The target is a DUF5675 domain-containing protein from Desulfovibrionaceae.

Target sequence: MRKVELIRVESTDESTLGALLVDGKSICWTLEEPWRDNQQNISCIPVGRYPIKLEYSPSRRCELWTVKDVPGRSYVRIHKGNTVDDTEGCPITGTKPGYLEGKRAVLGSREAFKVFMDAMGGSSEGVIEISYSSAKKS

Starting nanobody (VHH), numbered sequentially along the chain: QLQLVESGGGLVQAGGSLRLSCTASGSTSFMGWFRQGPGKEREFVAYILVNIDSTYYADSVKGRFTISRDNAKNTLYLQMNSLKSEDTAVYYCAAIKEGRYGRMVWGKGTRVTVSS

The predicted pose of the binder on its target:
Amino acid sequence: MRKVELIRVESTDESTLGALLVDGKSICWTLEEPWRDNQQNISCIPVGRYPIKLEYSPSRRCELWTVKDVPGRSYVRIHKGNTVDDTEGCPITGTKPGYLEGKRAVLGSREAFKVFMDAMGGSSEGVIEISYSSAKKS
Amino acid sequence: QLQLVESGGGLVQAGGSLRLSCTASGSTSFMGWFRQGPGKEREFVAYILVNIDSTYYADSVKGRFTISRDNAKNTLYLQMNSLKSEDTAVYYCAAIKEGRYGRMVWGKGTRVTVSS
């Protein structure tokens, strides 16, 4: 069972940038929609701990790691993409944060996705914990 | 538990430079610098994903600050050039321990004061 952490490090009204760790090792960056009250397709999902499972996506014609048991949400999957226009509330992977035509982006998404899928290999189940890095000092 | 110790802060004139250091007591997978100016909320300055050596900077410091790491020493650096009075803050190191599932750990901070 894989242990995934998505740590949101920068949140704006345009996007949410994060770091993705698998089994305690940093793997890549992520980009998500901004927080919009957990609304389907336009918001990132709430912080918390969720099951994650490798499931076939008919629309993407491949297996993708899908975040389960998110209140009010379905089909939240980690996949390729560069800007929030490439996702409907899902985290997208990249090797480097950047900008495309003035929009916050993650670059090298195909490369990062392959690294993520390789790191998740050998299991079809895991847990993902989503949190903010700068919200509060412990 | 992971411990982070910052050093290198001080008083510097505008236009000057400082180099901050942060030594971690163990291996880390994610590290960054944050700062808190007088009367402000803590804000990020720079991040590094250790395993892939990928960096990211706040727009306010891009081109002036450089984050880097010495993996053998478990030490994170922040080279701050062309300092402005707006850079006056307490600078905090933050990290996630490698192999650990859990919360970000914070240092106690080091003060940087930029005078005109």

Every structure and binding outcome described here is computed rather than measured.

The first candidate makes the mutation S29->H in the starting nanobody, the initial template, and the prediction is strongly unfavorable. Binder S29 lies against target K25 and hydrogen-bonds to the backbone of target G24, while its own backbone bonds to target S26. With histidine, no reliable bound structure emerges. A ring may be harder to fit than a small hydroxyl where the chains run so close. The template keeps serine.

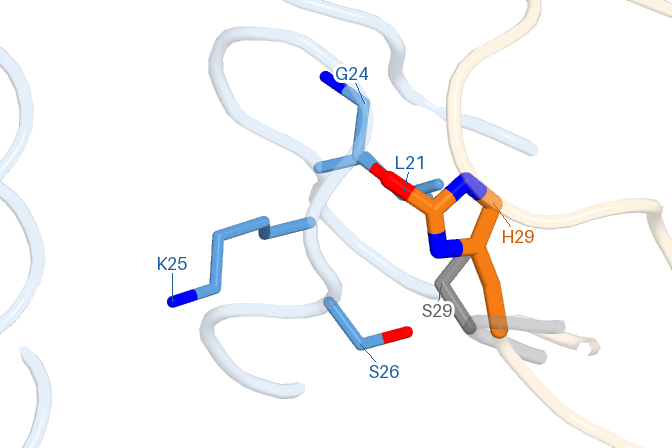
S29->H beside target L21, G24, K25 and S26, with the old side chain in gray, the new one in orange and target residues in blue. Only one of the repeated predictions is pictured each time, with dashes for its possible hydrogen bonds; only those that persist from model to model count as bonds in the text.

Under S29->F, Y47->F and Y56->K together, predicted affinity moves sharply downward. The variant cannot be placed on the target with confidence and is set aside. Phenylalanine adds bulk at binder position 29, and at 47 it removes the hydroxyl that bonds to the backbone of target V9. Lysine replaces a ring that lies against target E10, L17, W29, P97 and R104. Any of these changes could contribute to the loss.

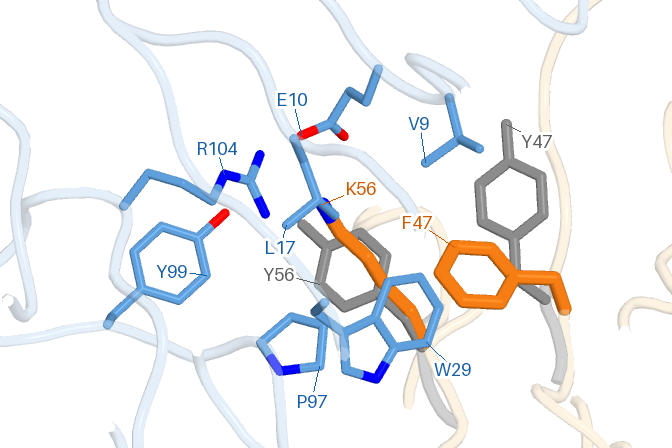
Y56->K and Y47->F, laid onto the template's pose, near target V9, E10, W29 and R104.

The L49->N variant is predicted to bind far less tightly than the template. Binder L49 nestles against target S26, C28 and W29, whereas the asparagine variant has no dependable binding mode. The side chains are similar in size, so polarity is the likely problem: an amide is costly to bury against cysteine and tryptophan unless it finds hydrogen-bond partners. Leucine stays.

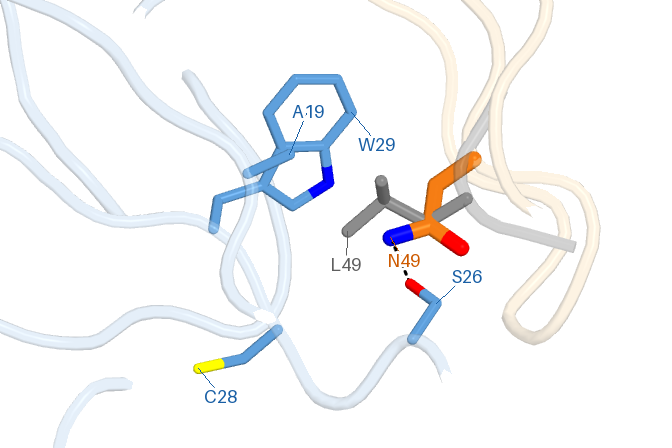
L49->N with target A19, S26, C28 and W29.

The I52->V variant brings no real gain or loss in predicted binding. Binder I52 only grazes target S26, I27, C28 and T95, and the shorter valine still brushes S26 and I27. Elsewhere, binder Y47 loses its hydrogen bond to the backbone of target V9, at no evident net cost. A position so lightly engaged can apparently spare a carbon, but the template is unchanged.

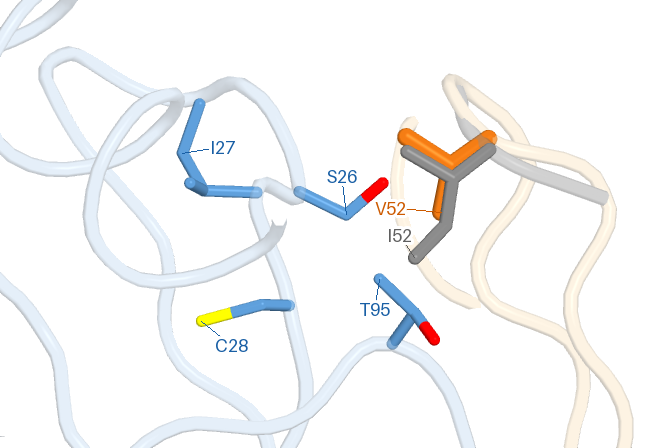
I52->V with target S26, I27, C28 and T95.

For Y56->N, the computed effect is strongly unfavorable. Binder Y56 hydrogen-bonds to target E10 and R104 and rests against them, as well as against L17, W29 and P97. Tyrosine suits this mixed patch by offering a broad ring with a polar tip. Asparagine probably has neither the area nor the reach, although its complex is too uncertain to inspect. The template retains Y56.

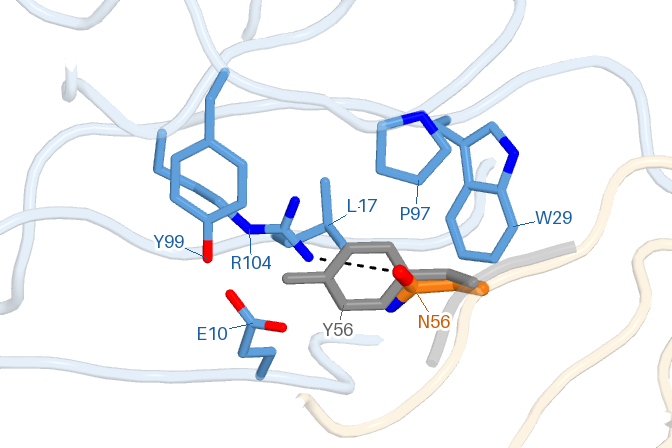
Y56->N among target E10, L17, W29, P97 and R104.

Under N51->S, the modelled affinity moves downward. Binder N51 hydrogen-bonds to target S26 through its backbone, and its side chain bonds to the backbone of that same residue. Serine preserves this arrangement, so the contacts do not explain the decline. The mutation is not carried forward.

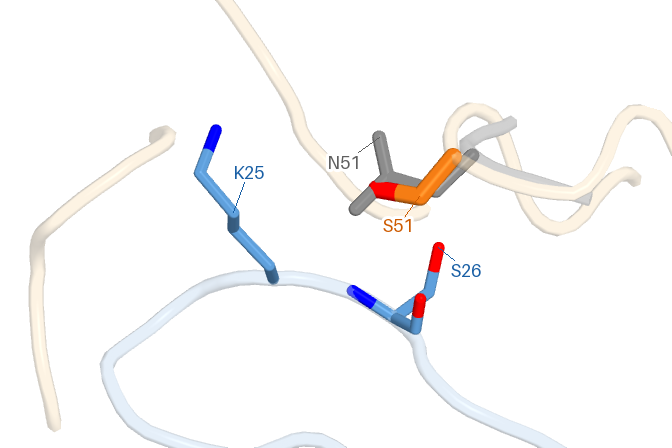
N51->S next to target K25 and S26.

The complex with the R103->K variant is predicted to be tighter than that with the template. Binder R103 only skims target S138, and lysine has no lasting contact with the target at all. The gains appear elsewhere, as binder N51 settles against target S26 and binder I52 against target I27. The benefit may therefore be indirect, with a smaller residue of the same charge letting the nanobody seat a little differently. This candidate becomes the template.

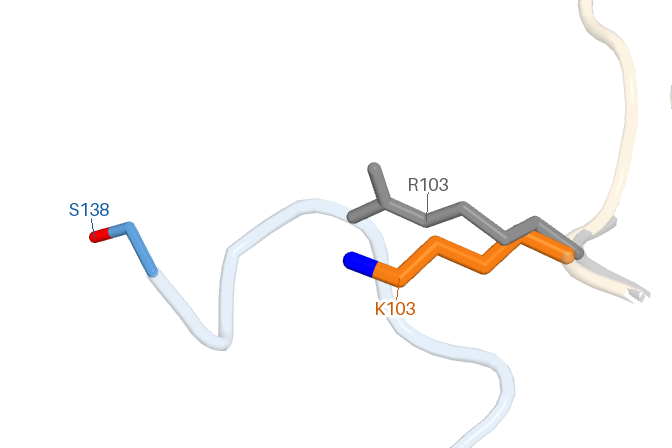
R103->K near target S138.

The N51->S variant of this new template is one to drop, with much weaker predicted binding. Binder N51 now lies against target K25 and S26 and adds a hydrogen bond to the S26 side chain. Serine keeps the packing and the bond to the S26 backbone, but loses the side-chain bond and the one made by its own backbone. The same mutation plausibly costs more here because asparagine is doing more.

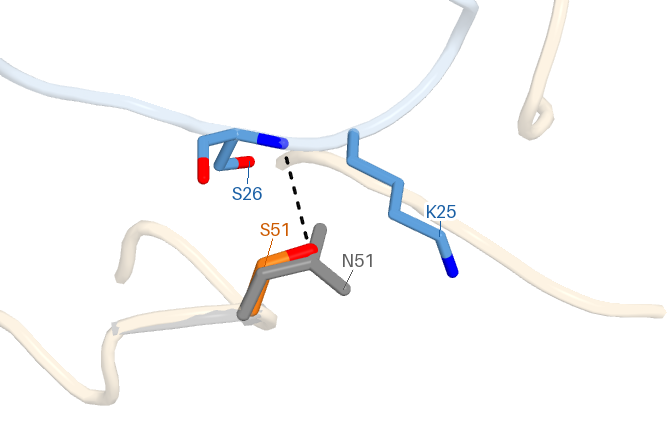
N51->S in the K103 template, with target K25 and S26.

M104->L is predicted to be unfavorable. Binder M104 rests on target S133, while leucine makes only glancing contact with S133 and S134. Binder Y101 gains contact with target E129, but binder N51 loses its packing against target K25 and its bond to the S26 side chain. Flexible, unbranched methionine may fit this spot better than branched leucine, and it remains in the template.

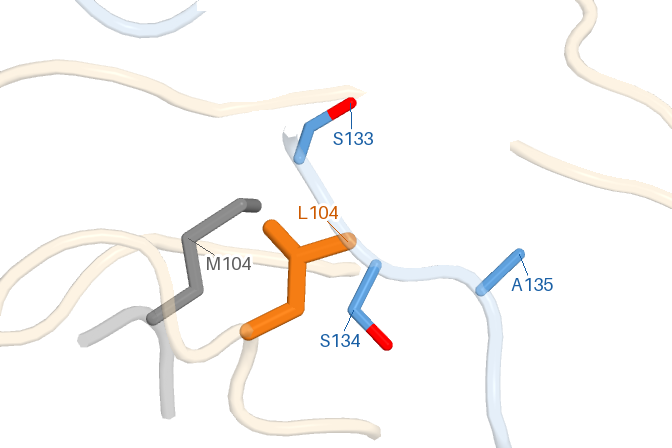
M104->L alongside target S133, S134 and A135.

Under E98->N, G99->Q and Y101->E, expected affinity hardly moves. Binder position 98 loosens its contact with target K25, and position 99 loses its backbone-to-backbone hydrogen bond with target G24. In exchange, E101 meets target K3 and forms a salt bridge with target R49, where the template's Y101 only brushes the surface. Binder R100 also gains a salt bridge to target D23 and a bond to the backbone of target M1. Gains and losses seem to cancel, and none of the mutations is kept.

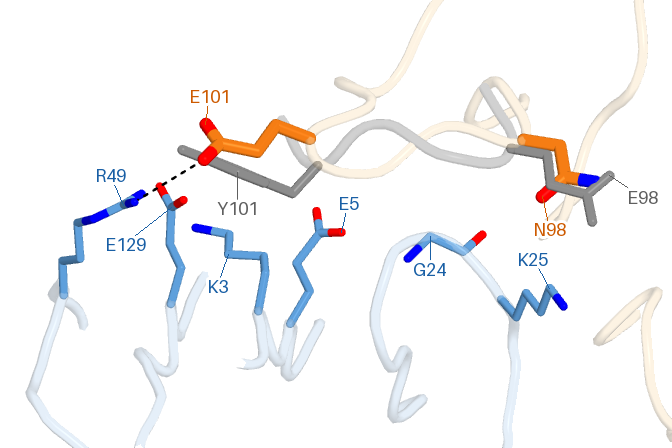
Y101->E and E98->N with target K3, E5, G24, K25 and R49.

The variant combining F30->Q, L49->A and G102->E binds far less tightly than the template in the prediction, and its position on the target is unresolved. In the template, binder F30 covers target V9 and A19, L49 meets target S26, C28 and W29, and the G102 backbone bonds to target E5. The mutations strip away nonpolar surface and could put an acid next to E5. Their separate costs are unknown, and all are discarded.

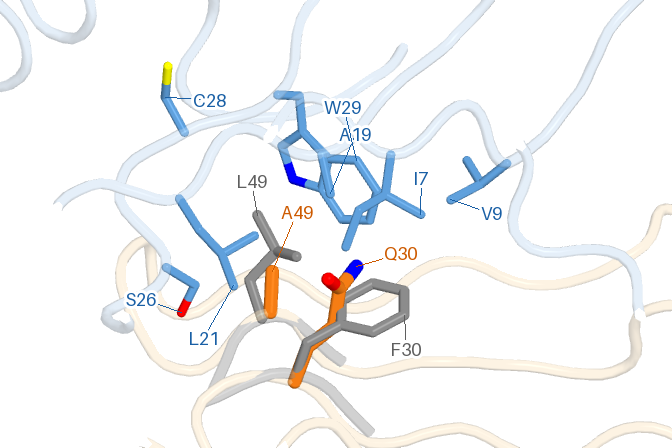
F30->Q and L49->A, laid onto the template's pose, with target V9, A19, S26, C28 and W29.

The variant with D53->G, K97->E and Y101->V is a keeper, predicted to bind the target better. Binder position 53 makes no persistent target contact before or after, and position 97 only grazes target G24 with either charge. V101, however, sits against target K3 and E5, which the tyrosine touches only lightly. A compact side chain may fit more closely there, but the accompanying changes in flexibility and charge could matter too. All three mutations enter the template.

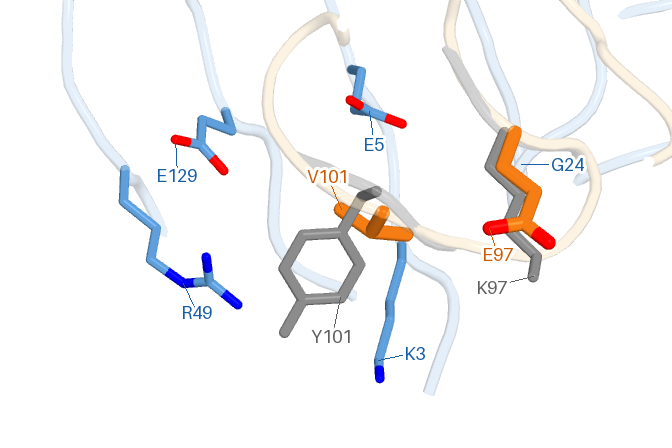
Y101->V and K97->E with target K3, E5, G24, R49 and E129.

For E98->D, the prediction is favorable. Binder E98 leans against target K25, whereas aspartate forms a salt bridge with it. The charge is the same, so the shorter side chain probably positions the carboxylate better in this template. Nearby contacts shift as well: binder F30 takes over from binder I96 against target I7, and binder V101 reaches target D23. D98 is carried forward.

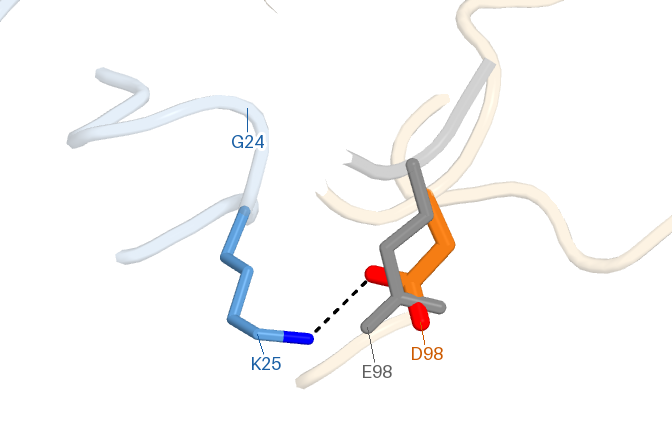
E98->D beside target G24 and K25.

Under S29->H, Y56->L and M104->Q, computed affinity falls steeply. Binder H29 keeps the hydrogen bonds to target G24 and S26, but rests on target L21 and G24 instead of K25. Meanwhile, binder V50 and N51 lose their backbone bonds to target S26, and N51 leaves K25. Binder L56 still covers target L17, W29 and P97 but cannot hydrogen-bond to E10 or R104, and Q104 trades packing against target S133 for a bond to its backbone. The lost hydrogen bonds are a plausible cause, though no single mutation can be blamed. The template stands.

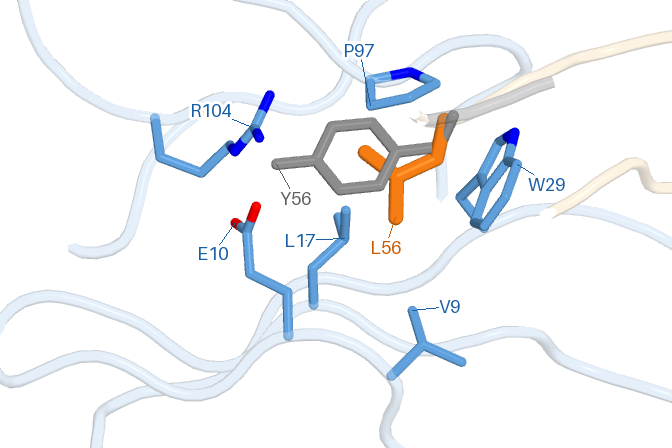
Y56->L among target E10, L17, W29, P97 and R104.

The complex with the F30->Y variant is expected to be much weaker than that with the template. Binder F30 lies on target I7 and A19, and with tyrosine no trustworthy bound arrangement is found. The only addition is a hydroxyl, which presumably lacks either room or a polar partner on this hydrophobic patch. Phenylalanine is retained.

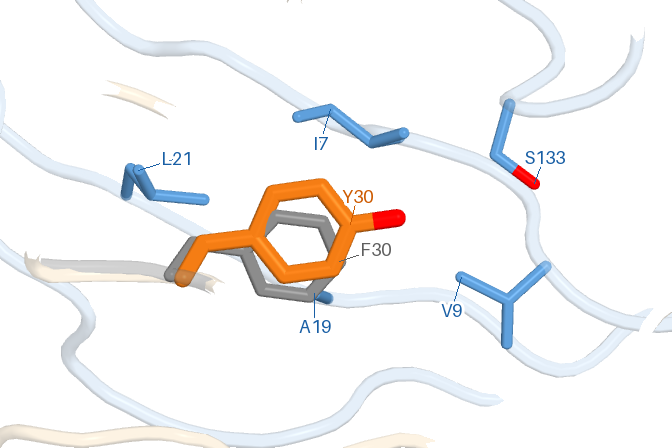
F30->Y with target I7, V9, A19, L21 and S133.

The S54->Y variant is one to drop, as it is modelled to bind far worse. Binder S54 tucks against target W29, hydrogen-bonding to it and to the backbone of target T95. Tyrosine also has a hydroxyl, but carries it much farther out on a bulky ring. It probably cannot reproduce this close fit, though the variant yields no reliable complex to confirm that. Serine stays.

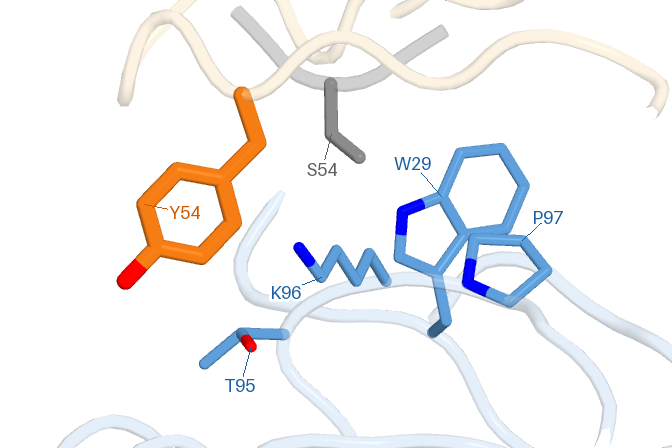
S54->Y with target W29, T95, K96 and P97.

The best design overall carries D53->G, K97->E, E98->D, Y101->V and R103->K, and its predicted binding is far better than that of the starting nanobody.

Final sequence: QLQLVESGGGLVQAGGSLRLSCTASGSTSFMGWFRQGPGKEREFVAYILVNIGSTYYADSVKGRFTISRDNAKNTLYLQMNSLKSEDTAVYYCAAIEDGRVGKMVWGKGTRVTVSS

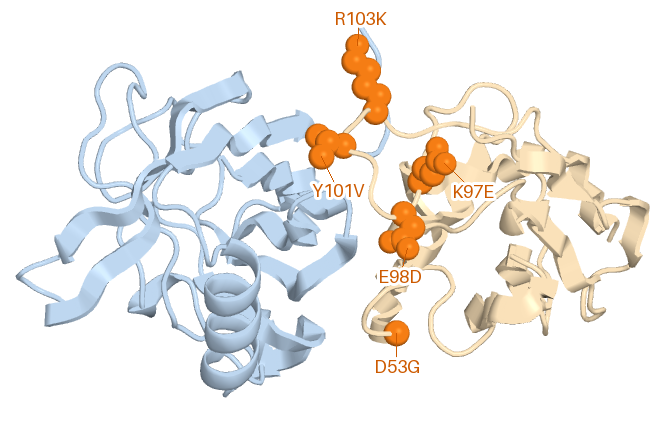
The final complex, with the target in pale blue, the binder in pale orange and the side chains that differ from the start as orange spheres.

Against this target, the predictions favor a binder that covers the nonpolar patches on the strands while keeping close hydrogen bonds around them. They favor phenylalanine at binder position 30, over target I7 and A19, and leucine at 49, against target C28 and W29. At 56 they favor tyrosine, which both covers target L17, W29 and P97 and bonds to E10 and R104. Small polar residues suit the close approaches: binder S29 and N51 along target G24 to S26, and binder S54 at target W29 and T95.

The predicted gains come from outside that core. Aspartate is preferred at binder position 98, opposite target K25, and lysine is preferred to arginine at 103, apparently for indirect reasons. Binder V101, against target K3 and E5, is supported only in combination with G53 and E97. Methionine at 104 is worth keeping over leucine beside target S133. The predictions argue against large rings at binder positions 29 and 54, added polarity at 30 and 49, and shortening N51 or Y56.